# Mutating an antibody Fv against the toxin RelE

The target was the addiction module toxin RelE from Pseudomonadota.

Target sequence: MPEKKPLEWSPRAQRNIESIRDYIAVDNPVAAQSVLGEIRRVAESLRNFPMMGHAGERVGTRELVLSKYPYTLIYRLTPKKIGIVAVTHQSRKYLS

Starting Fv, numbered sequentially along each chain: VH: EVQLVESGGGLVKPGGSLKLSCAASGFIFSKAVMSWVRQSPEKRLEWVATINRDGSKKYYPDSVKGRFTISRDNAKNTLYLQMSSLRSDDTAIYYCTRHSYVKNAMVYWGQGTILTVSS VL: DIVVTQSPKFMSTSAGDRVSITCKARQDVEYSLNWYQQKPGQSPKLLIYRASNRNTGVPDRFTGSGSGTDFTLTISSVQSEDVADYFCQQVYRLPDTFGAGTKLELK

Predicted structure:
């Protein structure tokens, strides 16, 4: 009876993905595709394992740190859906 | 094909100044985050400076902050390290490195240039 | 600063042996741990990034593992060209810091 919850990407998360793509692709378009594919794959895994992330800084959010690339998925888990709120680079100190 | 070639090392007395250069080729220099890493005679590796793509952000550890300045000239594909108030414990091989954003690692290293600070 | 402690300092082994080098971070660095190889007379080369990912061209005998505070570099069958110094590096928080190194020699 339990169904996998739908996975939704917020407008902010979509903009985050586009910025990541553009930043990497200037120098390495193949790497950009690999990174985006991994982000999407890990996000999809939340449908099977919605508690995989740890509790986030904001109440009601969870965070999943990617092992392959230095990104964190910030998401909300509700009775109806899994919402990806943002995708952030682990280190923001010199990567822009 | 990526090449990083450091130059400008030499012998300097304590309190002196020296400017290192790193000539870069084989990649789009203006789109790369660049760093300097030094290796002491005891082979200890120490990060000493990082500069972002357009040079607007520069980062240093406390050991060199205020004495070293990283800079870049994207038109000349060249990275610089201006060093002043040099001390004997600044004696090292200085490597120019290129970062990879996706790996968060120093993927390419030059051959290094030697700085000796001795009275 | 996040201190990373590397052991052993020296290792003497035979070709074909399995060896392991450890790196311990004083605090949790998640996956933000790299390994570098420095062969005699050469500059360092990136071997492993984000704890377990081999850099381009790195042979399969090199395996990185661990997360958090405890990390291991394993060479499953040491070759003569693996004679080098090995360094770990945490990149979780500035200043980036390196381990003191491990010198691998063959008997």
């Amino acid at each position: 009876m339990p169904e996998k919850k739908p996975l939704e990407w917020s407008p902010r998360a979509q903009r985050n993905i586009e910025s990541i793509r553009d930043y990497i692709a200037v120098d390495n378009p193949v790497a950009a595709q690999s990174v985006l594919g991994e982000i999407r794959r890990v996000a999809e895994s939340l449908r099977n394992f919605p508690m995989m992330g740890h509790a986030g800084e904001r109440v009601g959010t969870r965070e999943l740190v990617l092992s392959k690339y230095p990104y964190t998925l910030i998401y909300r888990l509700t009775p109806k859906k899994i919402g990806i709120v943002a995708v952030t680079h682990q280190s923001r100190k010199y990567l822009s | 094909e990526v090449q990083l070639v450091e130059s400008g090392g030499g012998l300097v007395k304590p309190g002196g100044s020296l400017k290192l250069s790193c000539a870069a080729s084989g990649f789009i220099f203006s789109k790369a985050v660049m760093s300097w890493v030094r290796q002491s005679p005891e082979k200890r590796l120490e990060w000493v400076a990082t500069i972002n793509r357009d040079g607007s952000k520069k980062y240093y550890p406390d050991s060199v902050k205020g004495r070293f300045t990283i800079s870049r000239d994207n038109a000349k594909n060249t990275l610089y390290l201006q060093m002043s108030s040099l001390r004997s414990d600044d004696t090292a091989i200085y490597y120019c490195t290129r970062h990879s954003y996706v790996k968060n690692a120093m993927v390419y290293w030059g051959q290094g240039t030697i700085l000796t600070v001795s009275s | 600063d996040i201190v990373v402690t590397q052991s052993p300092k020296f290792m003497s082994t035979s070709a074909g042996d399995r060896v392991s080098i450890t790196c311990k971070a004083r605090q949790d660095v998640e996956y933000s741990l790299n390994w570098y190889q420095q062969k005699p007379g050469q500059s360092p080369k990136l071997l492993i990034y984000r704890a377990s990912n081999r850099n381009t061209g790195v042979p399969d005998r090199f395996t990185g593992s661990g997360s958090g505070t405890d990390f291991t570099l394993t060479i499953s069958s040491v070759q003569s060209e693996d004679v080098a110094d090995y360094f770990c590096q945490q990149v979780y928080r500035l200043p980036d810091t390196f381990g003191a190194g491990t010198k691998l020699e063959l008997k």

All structures and outcomes here were computed predictions, not laboratory measurements.

## Heavy-chain Val102→Tyr

Heavy-chain Val102, in CDR-H3, rested against target Ile24, Val35 and Tyr69. The tyrosine mutant was predicted to bind more strongly than the starting design and became the template. Its ring kept those contacts and reached target Ala31, probably filling the hydrophobic patch more completely.

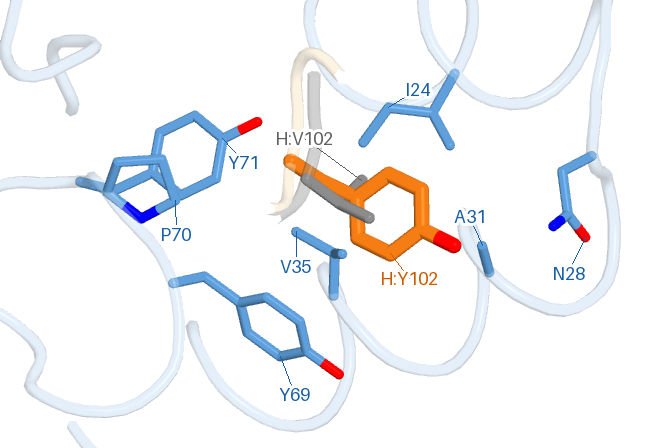
Heavy-chain Val102→Tyr near target Ile24, Ala31, Val35 and Tyr69, with the old side chain gray, the new one orange and target residues blue. In every panel, a dashed line is a polar contact in that particular model; a bond that most other predictions lack is treated as absent in the text.

## Light-chain Glu30→Arg and Arg50→Val

Light-chain Glu30 (CDR-L1) touched target Val65, while light-chain Arg50 (CDR-L2) hydrogen-bonded to the target backbone at Leu66, Ser67 and Tyr69. Together the mutations improved predicted binding, and both were kept. The new arginine still touched Val65, whereas the valine only grazed the target. Removing a negative charge near target Glu63 may have offset the lost hydrogen bonds, but neither mutation was tested alone.

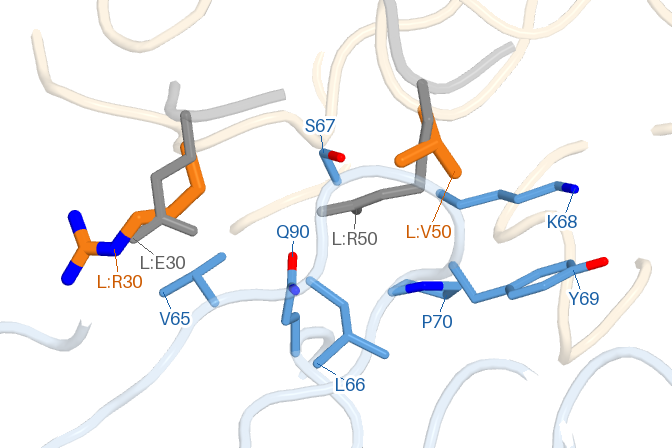
Light-chain Glu30→Arg and Arg50→Val beside target residues Val65 to Pro70.

## Light-chain Tyr31→Asn

In CDR-L1, Tyr31 lay against target Val65 and Ser67. Modelled binding improved after the change to asparagine, which joined the template. The small amide hydrogen-bonded to target Gln90 and the Leu66 backbone, suggesting that this spot suited a polar partner better than a ring.

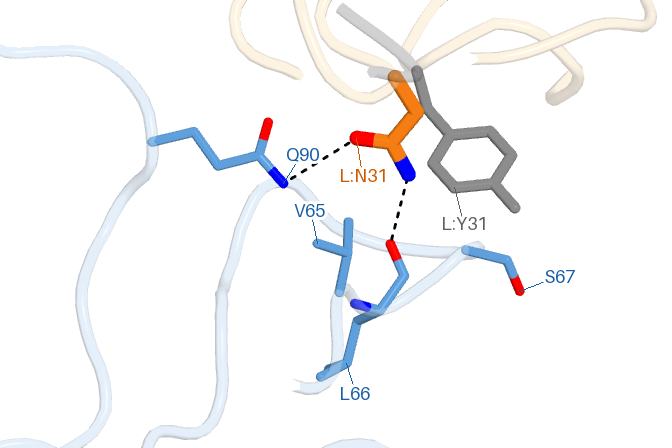
Light-chain Tyr31→Asn with target Val65, Leu66, Ser67 and Gln90.

## Heavy-chain Asn104→Thr

Asn104 of CDR-H3 sat against target Pro70 and His89. The threonine mutant was predicted to bind far more weakly than the template and was dropped. It kept both contacts and even added a hydrogen bond to His89, so the local contacts did not explain the loss.

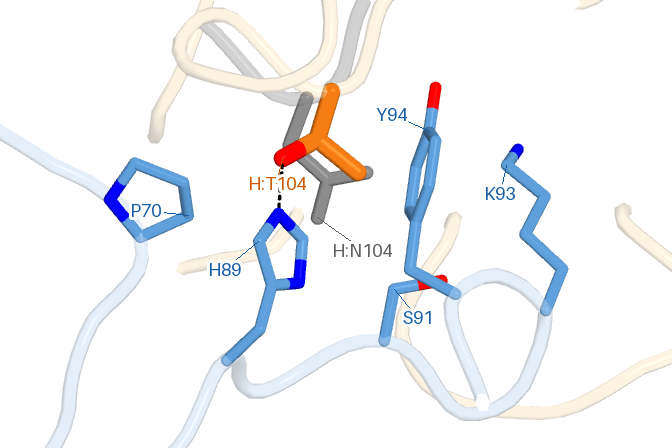
Heavy-chain Asn104→Thr near target Pro70 and His89.

## Heavy-chain Asn104→Arg

Arginine next replaced the same asparagine beside target Pro70 and His89. It greatly impaired predicted binding, and asparagine stayed. The arginine could not be placed reliably. Given the threonine result, the site may have depended on asparagine's particular shape and polarity.

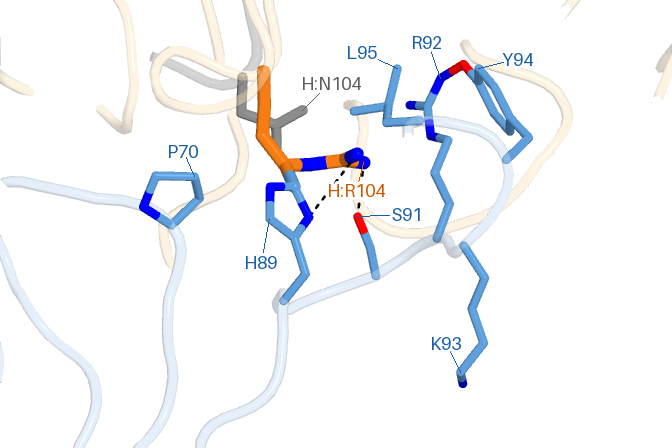
Heavy-chain Asn104→Arg near target Pro70, His89 and Lys93.

## Light-chain Tyr92→Phe and Asp96→Thr

In CDR-L3, Tyr92 touched target Gln90, and Asp96 formed a salt bridge with target Lys93. Computed binding fell after the double mutation, which was discarded. Both new side chains only brushed the target. Losing the salt bridge was a plausible cause, although the two effects could not be separated.

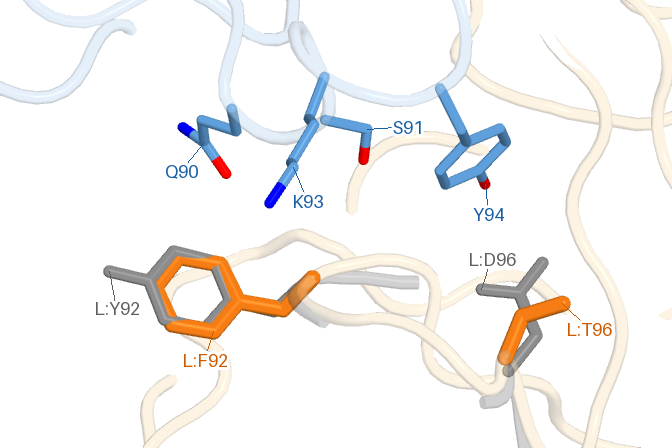
Light-chain Tyr92→Phe and Asp96→Thr with target Gln90, Lys93 and Tyr94.

## Light-chain Asp96→Tyr

Here light-chain Asp96, the partner of target Lys93, changed alone. The mutant's predicted binding was weaker than the template's, so aspartate remained. Tyrosine made only glancing contact with target Tyr94 and Leu95. Both replacements at this position left Lys93 without its salt bridge, suggesting that the charge mattered.

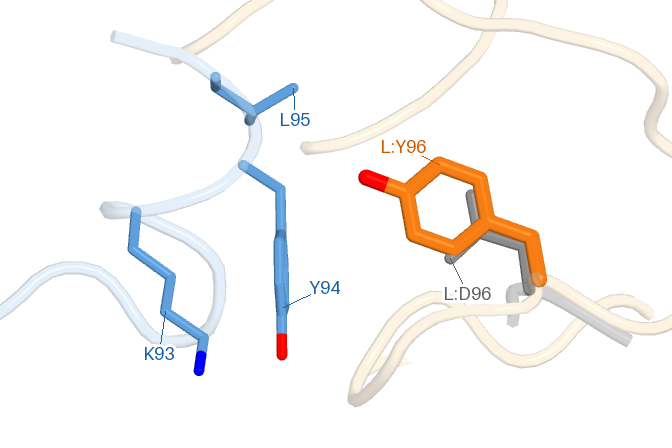
Light-chain Asp96→Tyr near target Lys93, Tyr94 and Leu95.

## Heavy-chain Tyr102→Val and light-chain Arg30→Glu

This mutant restored two starting residues. Heavy-chain Tyr102 had covered its hydrophobic patch and by now hydrogen-bonded to target Asn28, while light-chain Arg30 lay loosely near target Glu57 and Glu63. The pair sharply impaired modelled binding and was rejected. Valine lost target Ala31 and Asn28, and glutamate put a like charge near Glu63. Poorer filling and repulsion may both have contributed.

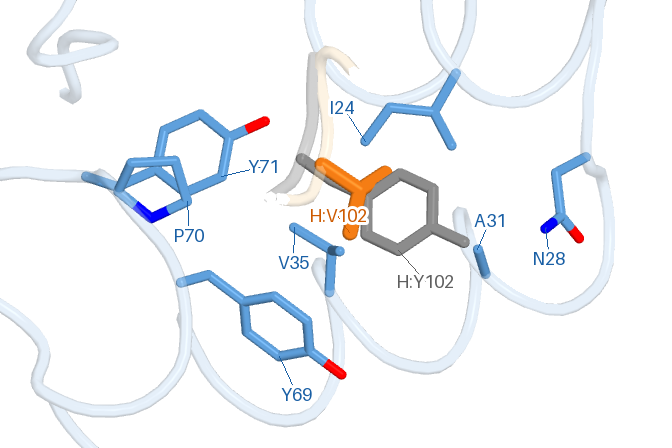
Heavy-chain Tyr102→Val among target Ile24, Asn28, Ala31 and Val35.

## Light-chain Arg93→Tyr

Arg93 of CDR-L3 hydrogen-bonded to the backbone of target Gln90 and leaned on target Arg92. Predicted binding was about the same after the mutation, and the template was retained. Tyrosine found no stable contact. Perhaps relief from neighbouring positive charges balanced the lost bond.

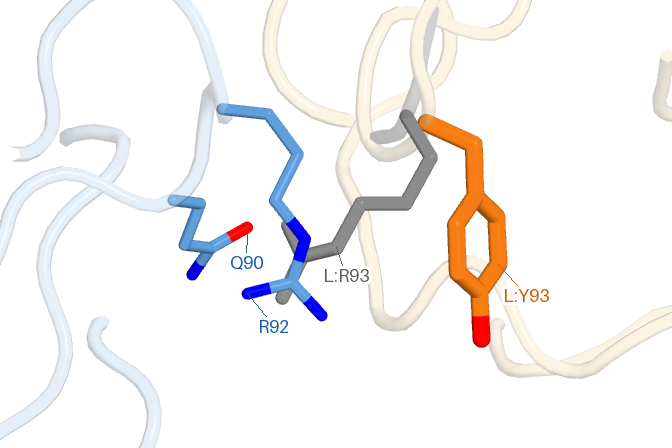
Light-chain Arg93→Tyr beside target Gln90 and Arg92.

## Heavy-chain Arg53→Lys

In CDR-H2, Arg53 lay against target Tyr23 and hydrogen-bonded to its backbone. The lysine mutant was predicted to bind more weakly and was not kept. Lysine preserved the charge and packing but lost the bond, which probably required arginine's longer reach and guanidinium group.

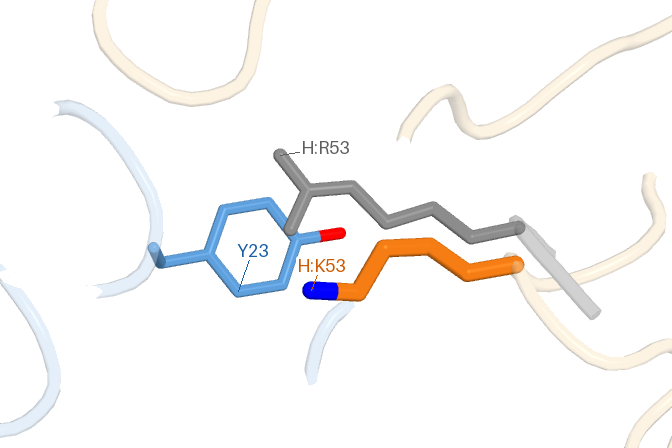
Heavy-chain Arg53→Lys beside target Tyr23.

## Light-chain Val50→Leu

Light-chain Val50 had settled against target Tyr69 and Pro70. Introducing leucine impaired computed binding, so valine stayed. Leucine touched the same residues, but light-chain Asn53 lost contact with target Lys68, and light-chain Arg93 lost its bond to target Gln90. The different shape may have shifted the light chain's seating.

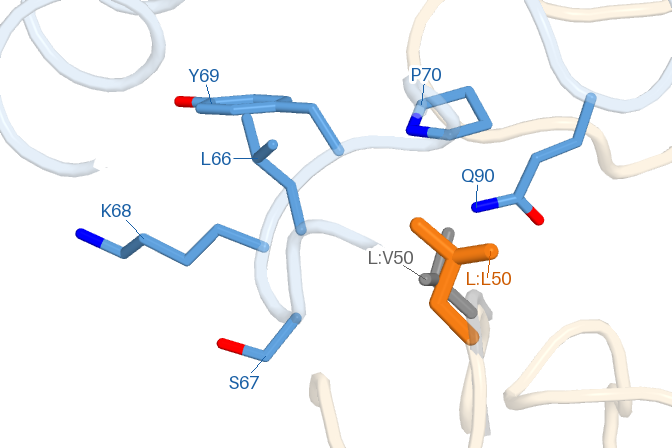
Light-chain Val50→Leu near target Lys68, Tyr69 and Pro70.

## Heavy-chain Tyr101→Phe and Tyr102→Trp

Tyr101 of CDR-H3 nestled among target Tyr23, Ile24, Tyr71, His89 and Tyr94, while its neighbour Tyr102 bonded to target Asn28. Modelled binding declined after both rings were changed, and neither mutation was adopted. Packing was largely preserved, but tryptophan touched Asn28 without hydrogen-bonding to it. Either missing hydroxyl could have mattered.

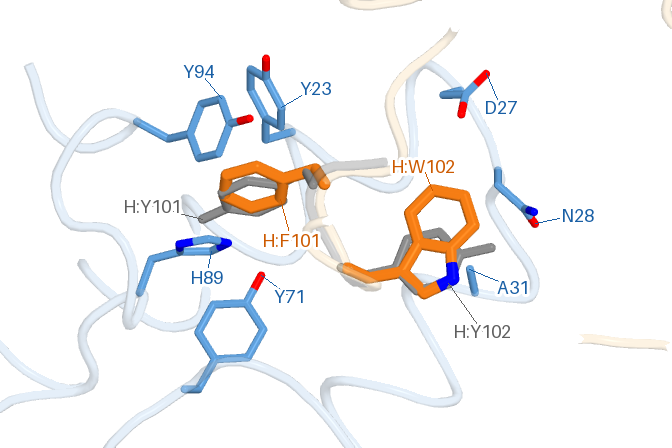
Heavy-chain Tyr101→Phe and Tyr102→Trp with target Tyr23, Asn28, Tyr71 and His89.

## Heavy-chain Tyr101→Leu

Besides filling that largely aromatic pocket, heavy-chain Tyr101 made a backbone hydrogen bond to target His89. The leucine mutant was predicted to bind about as strongly as the template, which stayed in place. Leucine kept the bond but lost target Ile24 and Tyr71. New hydrogen bonds from heavy-chain Thr50 and Lys57 to target Tyr94 and Ser96, respectively, may have compensated.

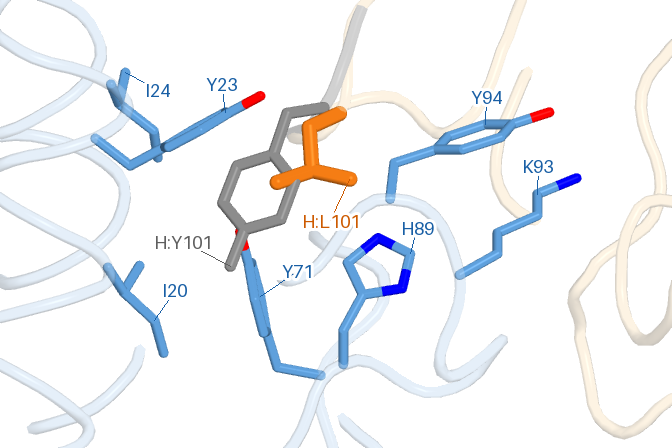
Heavy-chain Tyr101→Leu among target Tyr23, Ile24, Tyr71, His89 and Tyr94.

## Heavy-chain Tyr101→Met and Asn104→Trp

Both original CDR-H3 residues touched target His89. Replacing them together severely impaired predicted binding, and the mutant was set aside. Methionine retained only target Tyr23, while tryptophan spread from target Pro70 and His89 to Ser91, Lys93 and Tyr94. The bulky ring may have displaced the loop, although neither mutation was isolated.

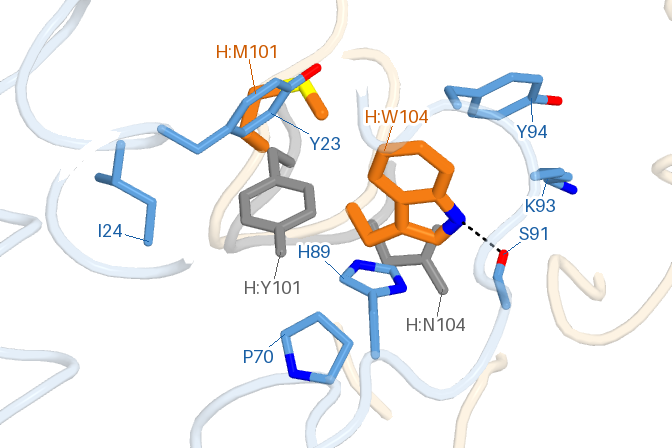
Heavy-chain Tyr101→Met and Asn104→Trp with target Tyr23, Pro70, His89 and Ser91.

## Light-chain Val91→Asp

Val91 of CDR-L3 scarcely reached target Ser91 and Lys93. Computed binding improved with aspartate, and this mutant became the template. The new residue hydrogen-bonded to Ser91 through both backbone and side chain, and took over the Lys93 salt bridge from light-chain Asp96. The gain probably came from satisfying both polar partners at once.

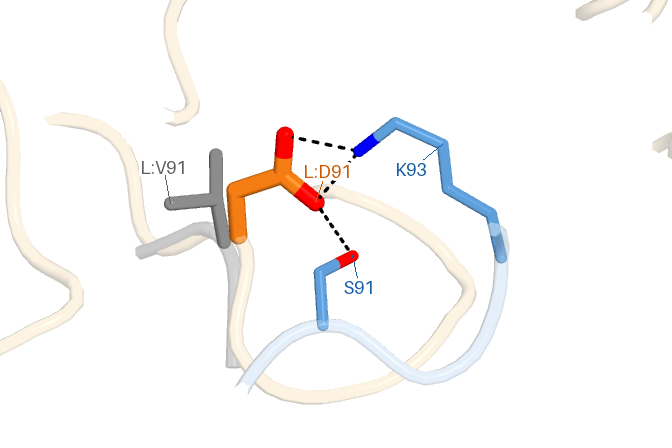
Light-chain Val91→Asp beside target Ser91 and Lys93.

## Heavy-chain Tyr101→Phe

In the new template, the pocket around heavy-chain Tyr101 also included target Ile20. The phenylalanine mutant was predicted to bind more weakly, so tyrosine was kept. Every contact at this position survived, leaving the loss unexplained. Leucine had been tolerated earlier, so a simple need for the hydroxyl seemed unlikely.

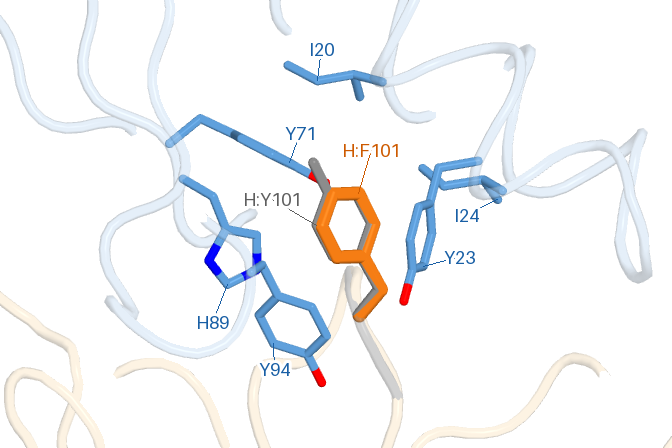
Heavy-chain Tyr101→Phe among target Ile20, Tyr23, Tyr71 and His89.

## Heavy-chain Tyr102→Arg

Heavy-chain Tyr102 still covered target Ile24, Ala31, Val35 and Tyr69 and bonded to Asn28. Introducing arginine greatly weakened modelled binding, and the template stood. Arginine lost Tyr69 and the Asn28 bond, and its charge was probably costly in this hydrophobic patch.

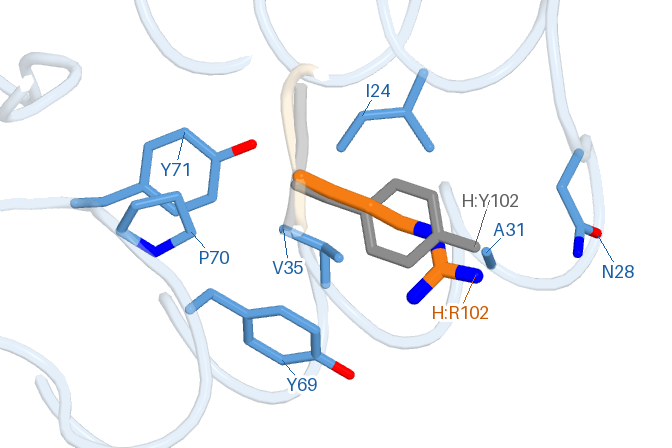
Heavy-chain Tyr102→Arg among target Ile24, Asn28, Ala31, Val35 and Tyr69.

## The final design and what RelE favored

The best design carried heavy-chain Val102→Tyr and light-chain Glu30→Arg, Tyr31→Asn, Arg50→Val and Val91→Asp. It was predicted to bind far better than the starting Fv, with a confidently modelled interface.

Final sequence: VH: EVQLVESGGGLVKPGGSLKLSCAASGFIFSKAVMSWVRQSPEKRLEWVATINRDGSKKYYPDSVKGRFTISRDNAKNTLYLQMSSLRSDDTAIYYCTRHSYYKNAMVYWGQGTILTVSS VL: DIVVTQSPKFMSTSAGDRVSITCKARQDVRNSLNWYQQKPGQSPKLLIYVASNRNTGVPDRFTGSGSGTDFTLTISSVQSEDVADYFCQQDYRLPDTFGAGTKLELK

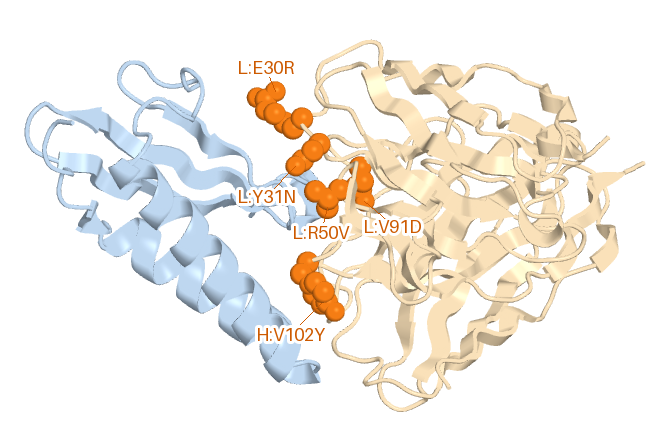
The final complex, with RelE pale blue, the Fv pale orange and the mutated side chains as orange spheres.

The predictions favored an interface built around CDR-H3. Heavy-chain position 102 did best with tyrosine, which covered the hydrophobic patch and bonded to target Asn28. Heavy-chain position 101 accepted tyrosine or leucine, and 104 preferred asparagine against target Pro70 and His89. In CDR-H2, arginine at 53 held the backbone of target Tyr23.

On the light chain, the predictions favored a small amide at 31 for target Leu66 and Gln90, a compact valine at 50, and aspartate within reach of target Lys93, with 91 also engaging target Ser91. Arginine appeared preferable to glutamate at light-chain 30, though only paired mutations supported this.

They argued against valine or arginine at heavy-chain 102, phenylalanine at heavy-chain 101, the tested replacements for heavy-chain Asn104, and leaving target Lys93 without an acidic partner.